Student: The target is a thioredoxin domain-containing protein from the Patescibacteria group: MALLEFYGETCPHCVEMMPIIDKLIAEGVAIEKLEVWNNEENAKKMNEVNQNRCPGVPFFLNTKSDQWICGGTDEATLRLWAAGEKIQN

The starting design is a 90-residue minibinder: GKEEVLEDLYPGVEQYVKYILKNGKPLNAFQFFSGGSSKEYFEVYKEVAKEIEEEVEKVLKENNPELLSSEEFLEKFKKIIKKLVKEKLN

In silico complex, binder last:
Amino acid sequence: MALLEFYGETCPHCVEMMPIIDKLIAEGVAIEKLEVWNNEENAKKMNEVNQNRCPGVPFFLNTKSDQWICGGTDEATLRLWAAGEKIQN
Amino acid sequence: GKEEVLEDLYPGVEQYVKYILKNGKPLNAFQFFSGGSSKEYFEVYKEVAKEIEEEVEKVLKENNPELLSSEEFLEKFKKIIKKLVKEKLN
Repeated sequence: MALLEFYGETCPHCVEMMPIIDKLIAEGVAIEKLEVWNNEENAKKMNEVNQNRCPGVPFFLNTKSDQWICGGTDEATLRLWAAGEKIQN
Repeated sequence: GKEEVLEDLYPGVEQYVKYILKNGKPLNAFQFFSGGSSKEYFEVYKEVAKEIEEEVEKVLKENNPELLSSEEFLEKFKKIIKKLVKEKLN
């Protein structure tokens, strides 16, 4: 999957993002959600792809465009990220 | 601000400690910490992770893992977080 969200199940900013992420997925945006607080394989993947850009969760990575977001964000920024458009980090 | 950063960090640190007591040390402690919503705090989040890992290693080296969940030791983690946030924001 090109669009990755690394998150913790009970991480405060991650929980705040869930309604927005669910909305995008329901619209057909192919976001793969990778829970890392309780899943060692997903945490290992986050460590491999993070490249020391983000000190924690949530972490959004578009593997096709190399666009990323560290921490909580808004819907408009997520849509730009999903489209591979330039965003400010 | 300061309160937002503290609220971001406390739940992750508690989960990290609970995880270690149940499963042993994770491969990457960053999985339990916060990205926040501001690049200004990146160094604070990194420093907190490093300090907490060091304190956890010290307790584990002493062969007394139940101390990680003690009220006194959890309060020590909160003091470390507050100190780093204060230094970075002030």

How does it sit?

Tutor: Every structure and outcome here is computed, with nothing measured. The binder's first helix meets target P12, H13, W37, N38 and E40. In the following loop, binder F32 rests against target W37, while binder F33 and G35 pair backbones with target V57. On the second helix, F42 and Y45 cover target P55. This design is our template until a candidate improves on it.

Student: With binder mutations Q to R at position 15, Y to H at 19 and Y to I at 45, does it hold on as well?

Tutor: No, it is predicted to hold on less well. The original residues meet target W37, N38, E40 and P55, but the candidate has no reliable placement, so its contacts are unknown.

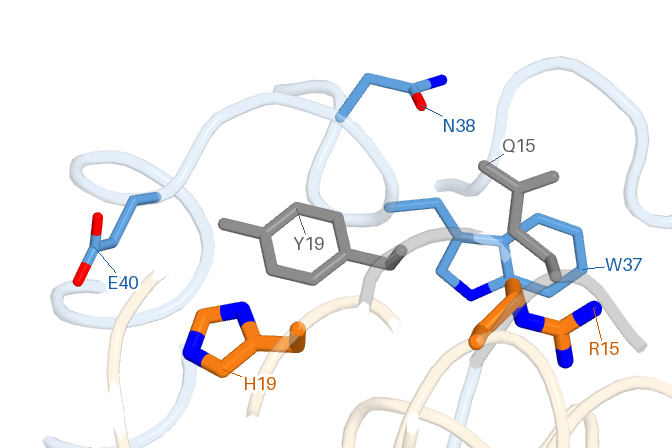
Q to R at 15 and Y to H at 19, old side chains gray and new orange, with target W37, N38 and E40 in blue. Dashes in these pictures mark polar contacts in a single prediction; the description keeps to bonds found in a majority of the models.

Student: Would Q to S at position 15 and Y to D at 19 make the complex more or less stable?

Tutor: Less stable, by prediction, with an uncertain pose. Serine may fall short of target N38, and aspartate may repel target E40.

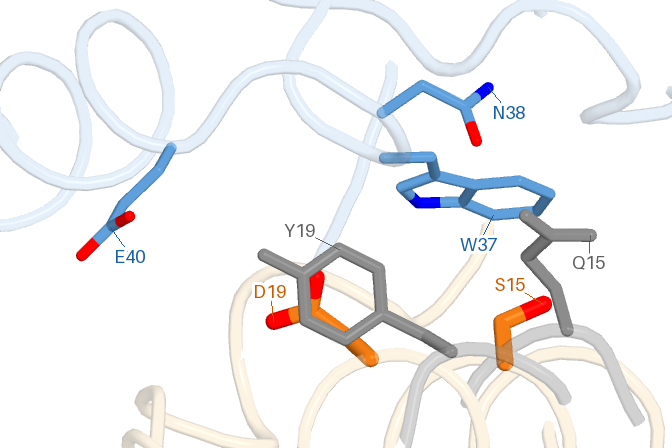
Q to S at 15 and Y to D at 19, beside target W37, N38 and E40.

Student: Do K to Y at position 39 and Y to V at 45 gain or lose affinity?

Tutor: They lose predicted affinity, and no clear pose emerges. The original contacts with target N89 and P55 may both suffer.

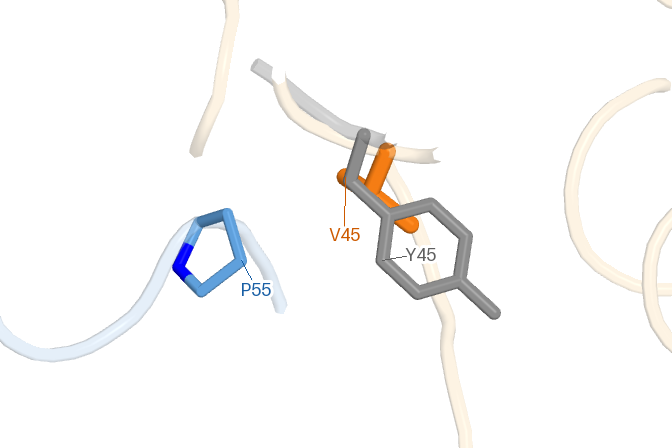
Y to V at 45, beside target P55.

Student: Does the hold survive G to P at position 12, Q to E at 31 and S to K at 34?

Tutor: The modelled hold weakens, with placement unresolved. Proline may disturb the first helix, and glutamate puts charge where Q31 hydrogen-bonds to target V36's backbone.

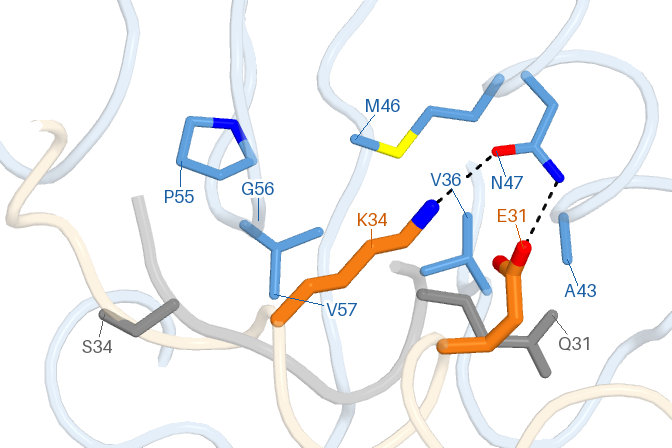
Q to E at 31 and S to K at 34, near target V36, A43 and V57.

Student: How stable is the complex with Y to F at position 19, G to E at 36 and F to P at 42?

Tutor: It is predicted to be less stable. The pose is unclear, but proline could disrupt the second helix while removing a ring from target P55 and C70.

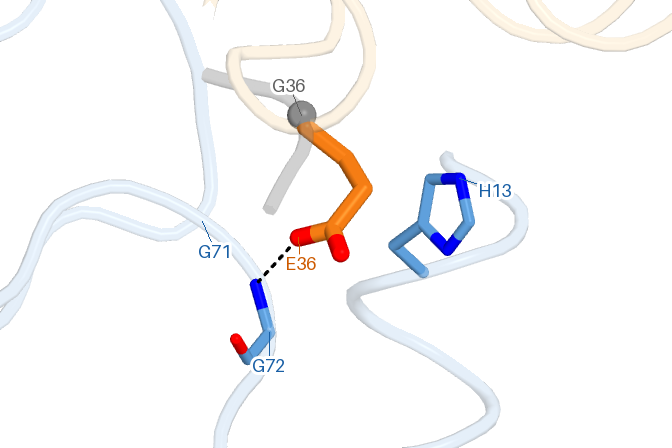
G to E at 36, near target H13, G71 and G72.

Student: What happens to affinity with L to R at position 27 and N to D at 28?

Tutor: Predicted affinity is about unchanged, so the template stays. Position 27 trades contact with target K44 for hydrogen bonds to the backbone of target V36 and W37. Position 28 loses its bond to target N47, but binder Q31 gains one, perhaps compensating.

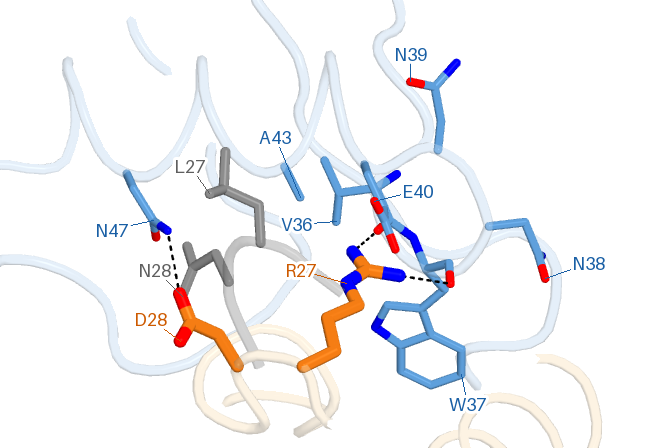
L to R at 27 and N to D at 28 near target V36, W37 and N47, with the old binder overlaid on the new pose.

Student: Does it hold as well with Y to V at position 19, N to L at 28 and F to Y at 30?

Tutor: No, a weaker hold is expected, without a dependable pose. Valine and leucine cannot reproduce the side-chain hydrogen bonds to target E40 and N47, which may contribute.

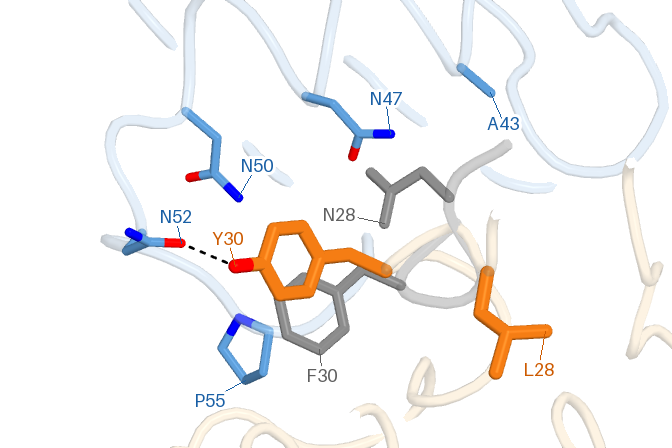
F to Y at 30 and N to L at 28, near target N47, N52 and P55.

Student: Would P to Y at position 11, Q to L at 31 and L to V at 84 alter stability?

Tutor: Computed stability is about equal, though doubtful because the pose is unsettled. Binder P11 originally meets target P12, and binder Q31 meets target V36, W37 and A43. Contacts don't explain the tie, and the template stays.

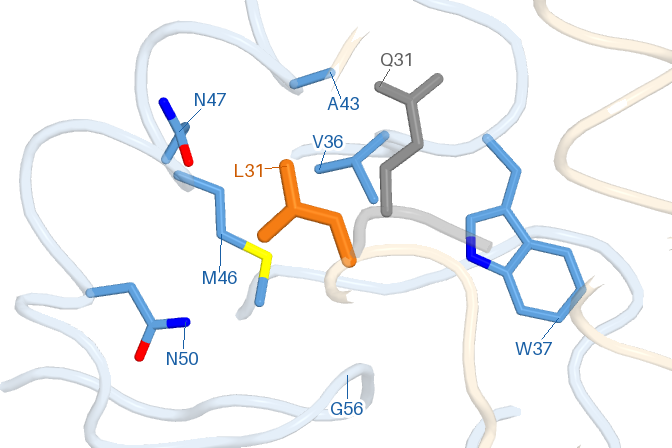
Q to L at 31, near target V36, W37 and A43.

Student: Is affinity gained or lost with E to S at position 4, Q to F at 31 and K to T at 39?

Tutor: Lost, in the prediction, with no trustworthy placement. Phenylalanine lacks the amide that bonds to target V36, and threonine may not reach target N89.

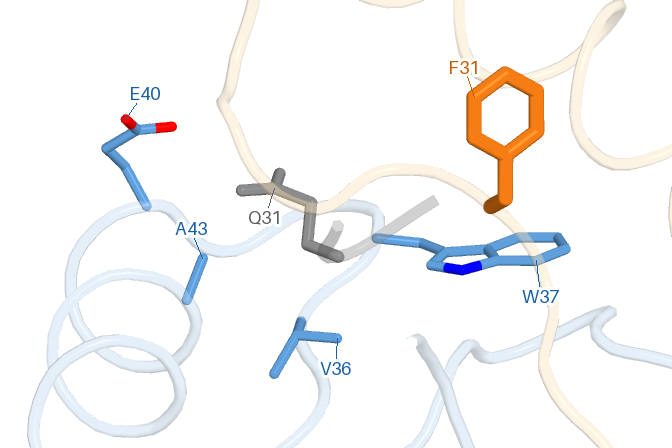
Q to F at 31, overlaid on the earlier pose near target V36, W37 and A43.

Student: Is the hold as good with F to L at position 32 and S to Y at 34?

Tutor: No, it is modelled as weaker, with uncertain geometry. Leucine may cover target W37 less well, and tyrosine may crowd the target's P55 to V57 stretch.

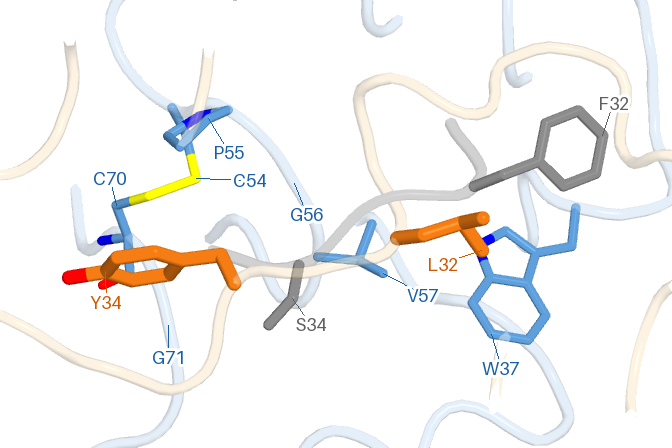
F to L at 32 and S to Y at 34, near target W37, P55 and V57.

Student: Would F to L at position 42 and Y to W at 45 raise or lower stability?

Tutor: Predicted stability falls, and the pose is unresolved. Both original rings lie against target P55, so shape may matter beyond hydrophobicity.

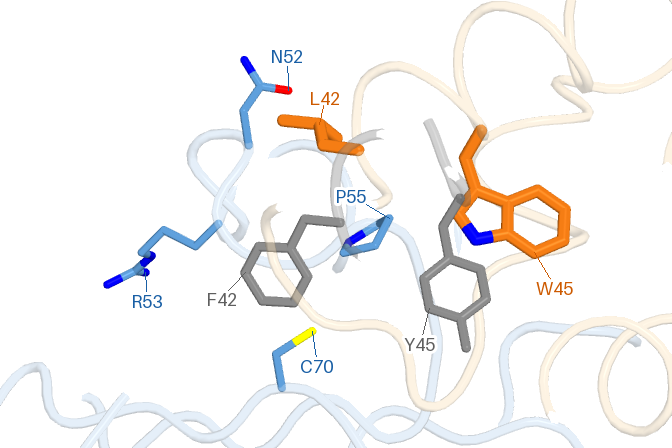
F to L at 42 and Y to W at 45, near target P55 and C70.

Student: Do E to L at position 4, G to T at 35 and S to N at 37 gain or lose affinity?

Tutor: They gain predicted affinity, and this becomes the template. Binder T35 keeps the backbone bond to target V57, adds bonds to target P55 and G72, and touches target G71. Binder N37 also bonds to G72, while binder L4 makes no lasting contact. The richer loop network plausibly helps.

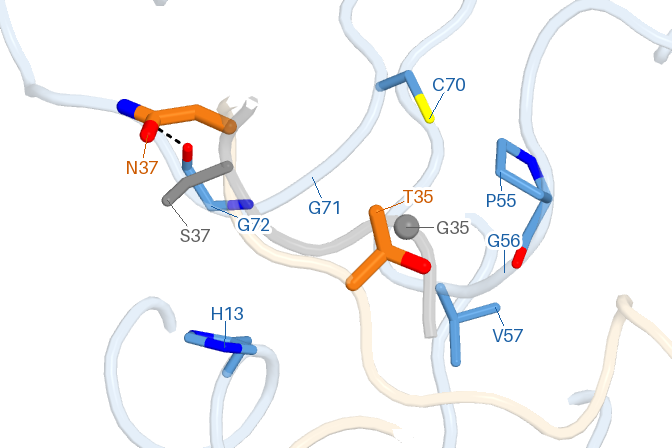
G to T at 35 and S to N at 37, near target P55, V57 and G72.

Student: Does it hold as well with Q to L at position 31, T to G at 35 and N to S at 37?

Tutor: No, the predicted hold is far weaker, with no clear pose. This undoes both new loop mutations and removes the amide that bonds to target A43, probably thinning the hydrogen-bond network.

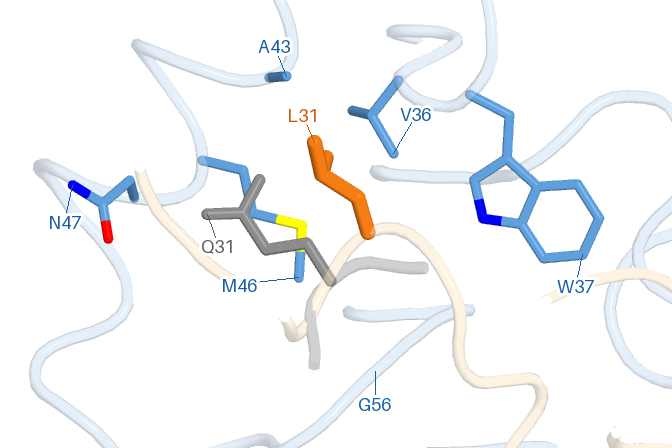
Q to L at 31, near target W37, A43 and M46.

Student: Would Y to F at position 19, G to D at 36 and K to F at 46 change stability?

Tutor: The modelled complex is far more stable, making this the template. Position 19 keeps target E40 and adds A43, while binder D36 settles against target H13. Position 46 exchanges a hydrogen bond to target N52 for packing across N52, C54 and P55. Together these apparently outweigh binder N37's reduced contact with target G72.

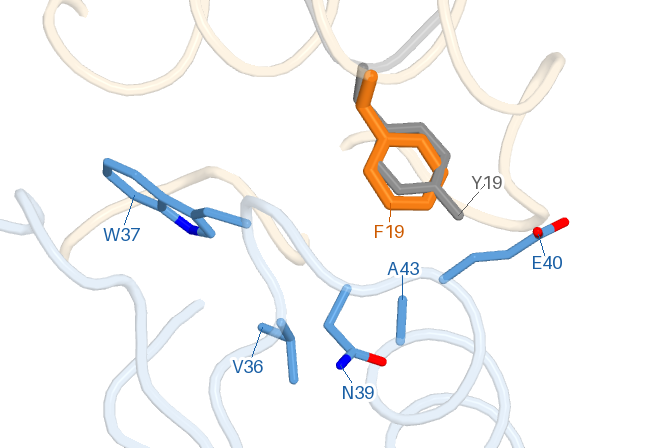
Y to F at 19, near target W37, E40 and A43.

Student: How does affinity respond to F to Y at position 33, D to N at 36 and F to M at 42?

Tutor: Predicted affinity drops sharply. All three keep their contacts, with target V57, H13, P55 and C70, so contacts alone don't explain it.

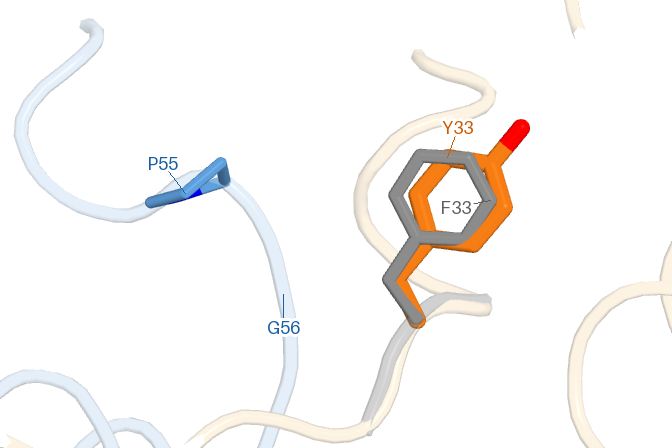
F to Y at 33, beside target P55 and G56.

Student: Does the hold survive F to V at positions 30 and 32, with F to S at 42?

Tutor: It is expected to be far weaker, and placement is uncertain. Losing the rings against target P55, W37 and C70 probably strips away much hydrophobic packing.

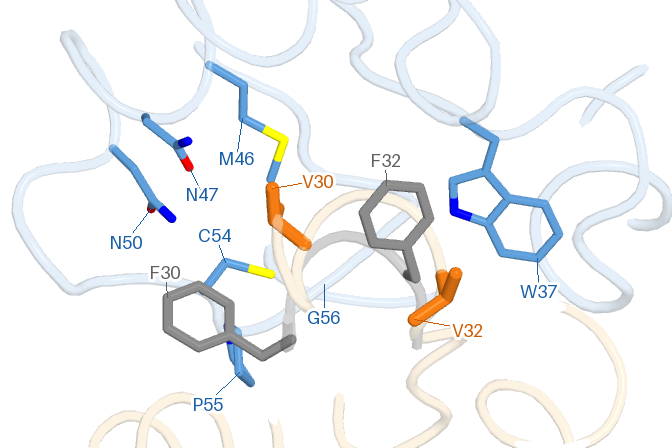
F to V at 30 and 32, near target W37, P55 and G56.

Student: Is the complex more or less stable with Q to H at position 15, Q to V at 31 and Y to A at 45?

Tutor: Far less stable, as computed, and without a reliable pose. The template's contacts with target W37, N38, M46 and P55 may all suffer.

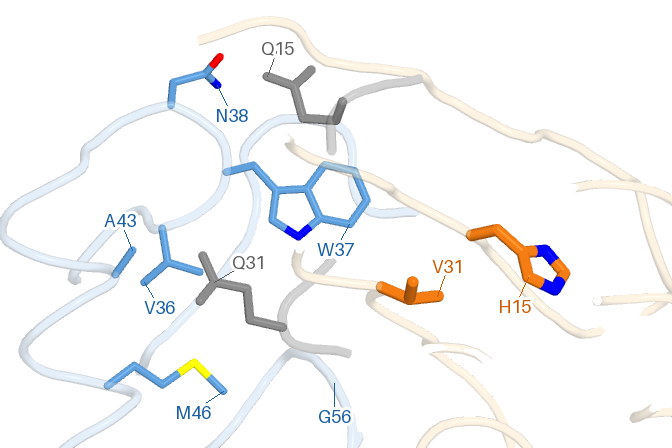
Q to H at 15 and Q to V at 31, overlaid on the earlier pose near target W37, N38 and M46.

Student: Is affinity gained or lost with F to Y at position 32, S to Q at 34 and N to L at 37?

Tutor: Much predicted affinity is lost, and the arrangement is unclear. The template residues meet target W37, C11, H13 and G72, where the replacements may fit poorly.

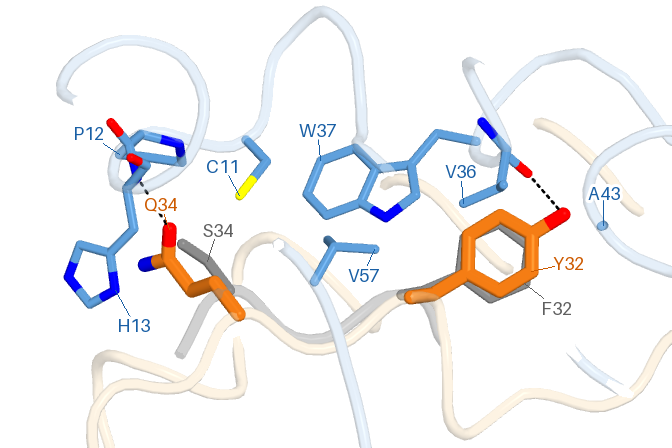
F to Y at 32 and S to Q at 34, near target C11, H13 and W37.

Student: Does it hold as well with D to N at position 8 and V to I at 59?

Tutor: Yes, and even better by prediction, so both are kept. Position 8 hydrogen-bonds to target H13 either way, and position 59 has no persistent target contact, leaving the gain unexplained.

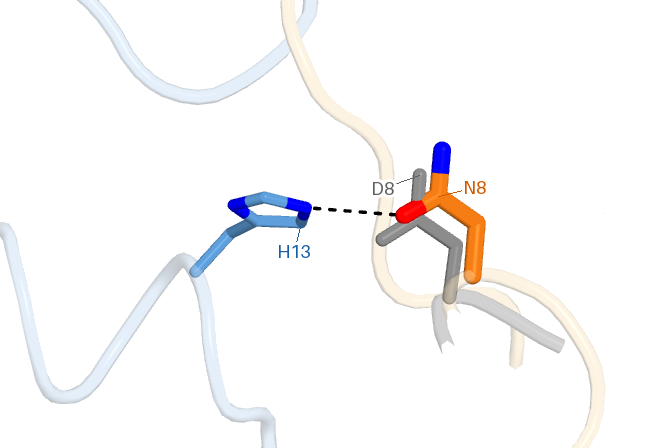
D to N at 8, beside target H13.

Student: Which design comes out best?

Tutor: That last candidate, with a confidently modelled interface and far better predicted binding than the start: GKELVLENLYPGVEQYVKFILKNGKPLNAFQFFSTDNSKEYFEVYFEVAKEIEEEVEKILKENNPELLSSEEFLEKFKKIIKKLVKEKLN

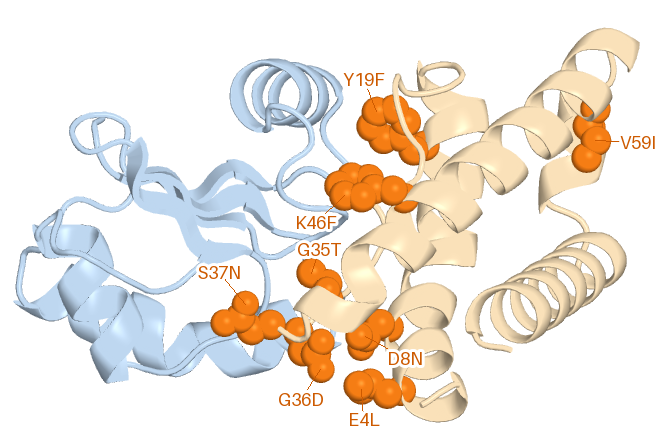
The final complex, with the target pale blue, the binder pale orange and side chains differing from the start as orange spheres.

Student: What does this target want from a binder?

Tutor: The predictions favor a loop whose backbone pairs with target G56, V57 and G72, here through binder F30, F33 and T35. Around it they favor aromatic rings: binder F30, F42, Y45 and F46 around target P55, binder F32 against target W37, and binder F19 beside target E40 and A43. Polar residues complete the fit, with binder Q15 and Q31 by target W37, and binder N8, a small S34 and D36 by target H13.

They disfavor shrinking the rings at 30, 32, 42 and 45, enlarging position 34, or adding helix prolines at 12 or 42. Because every candidate combines mutations, each single-position preference remains an inference.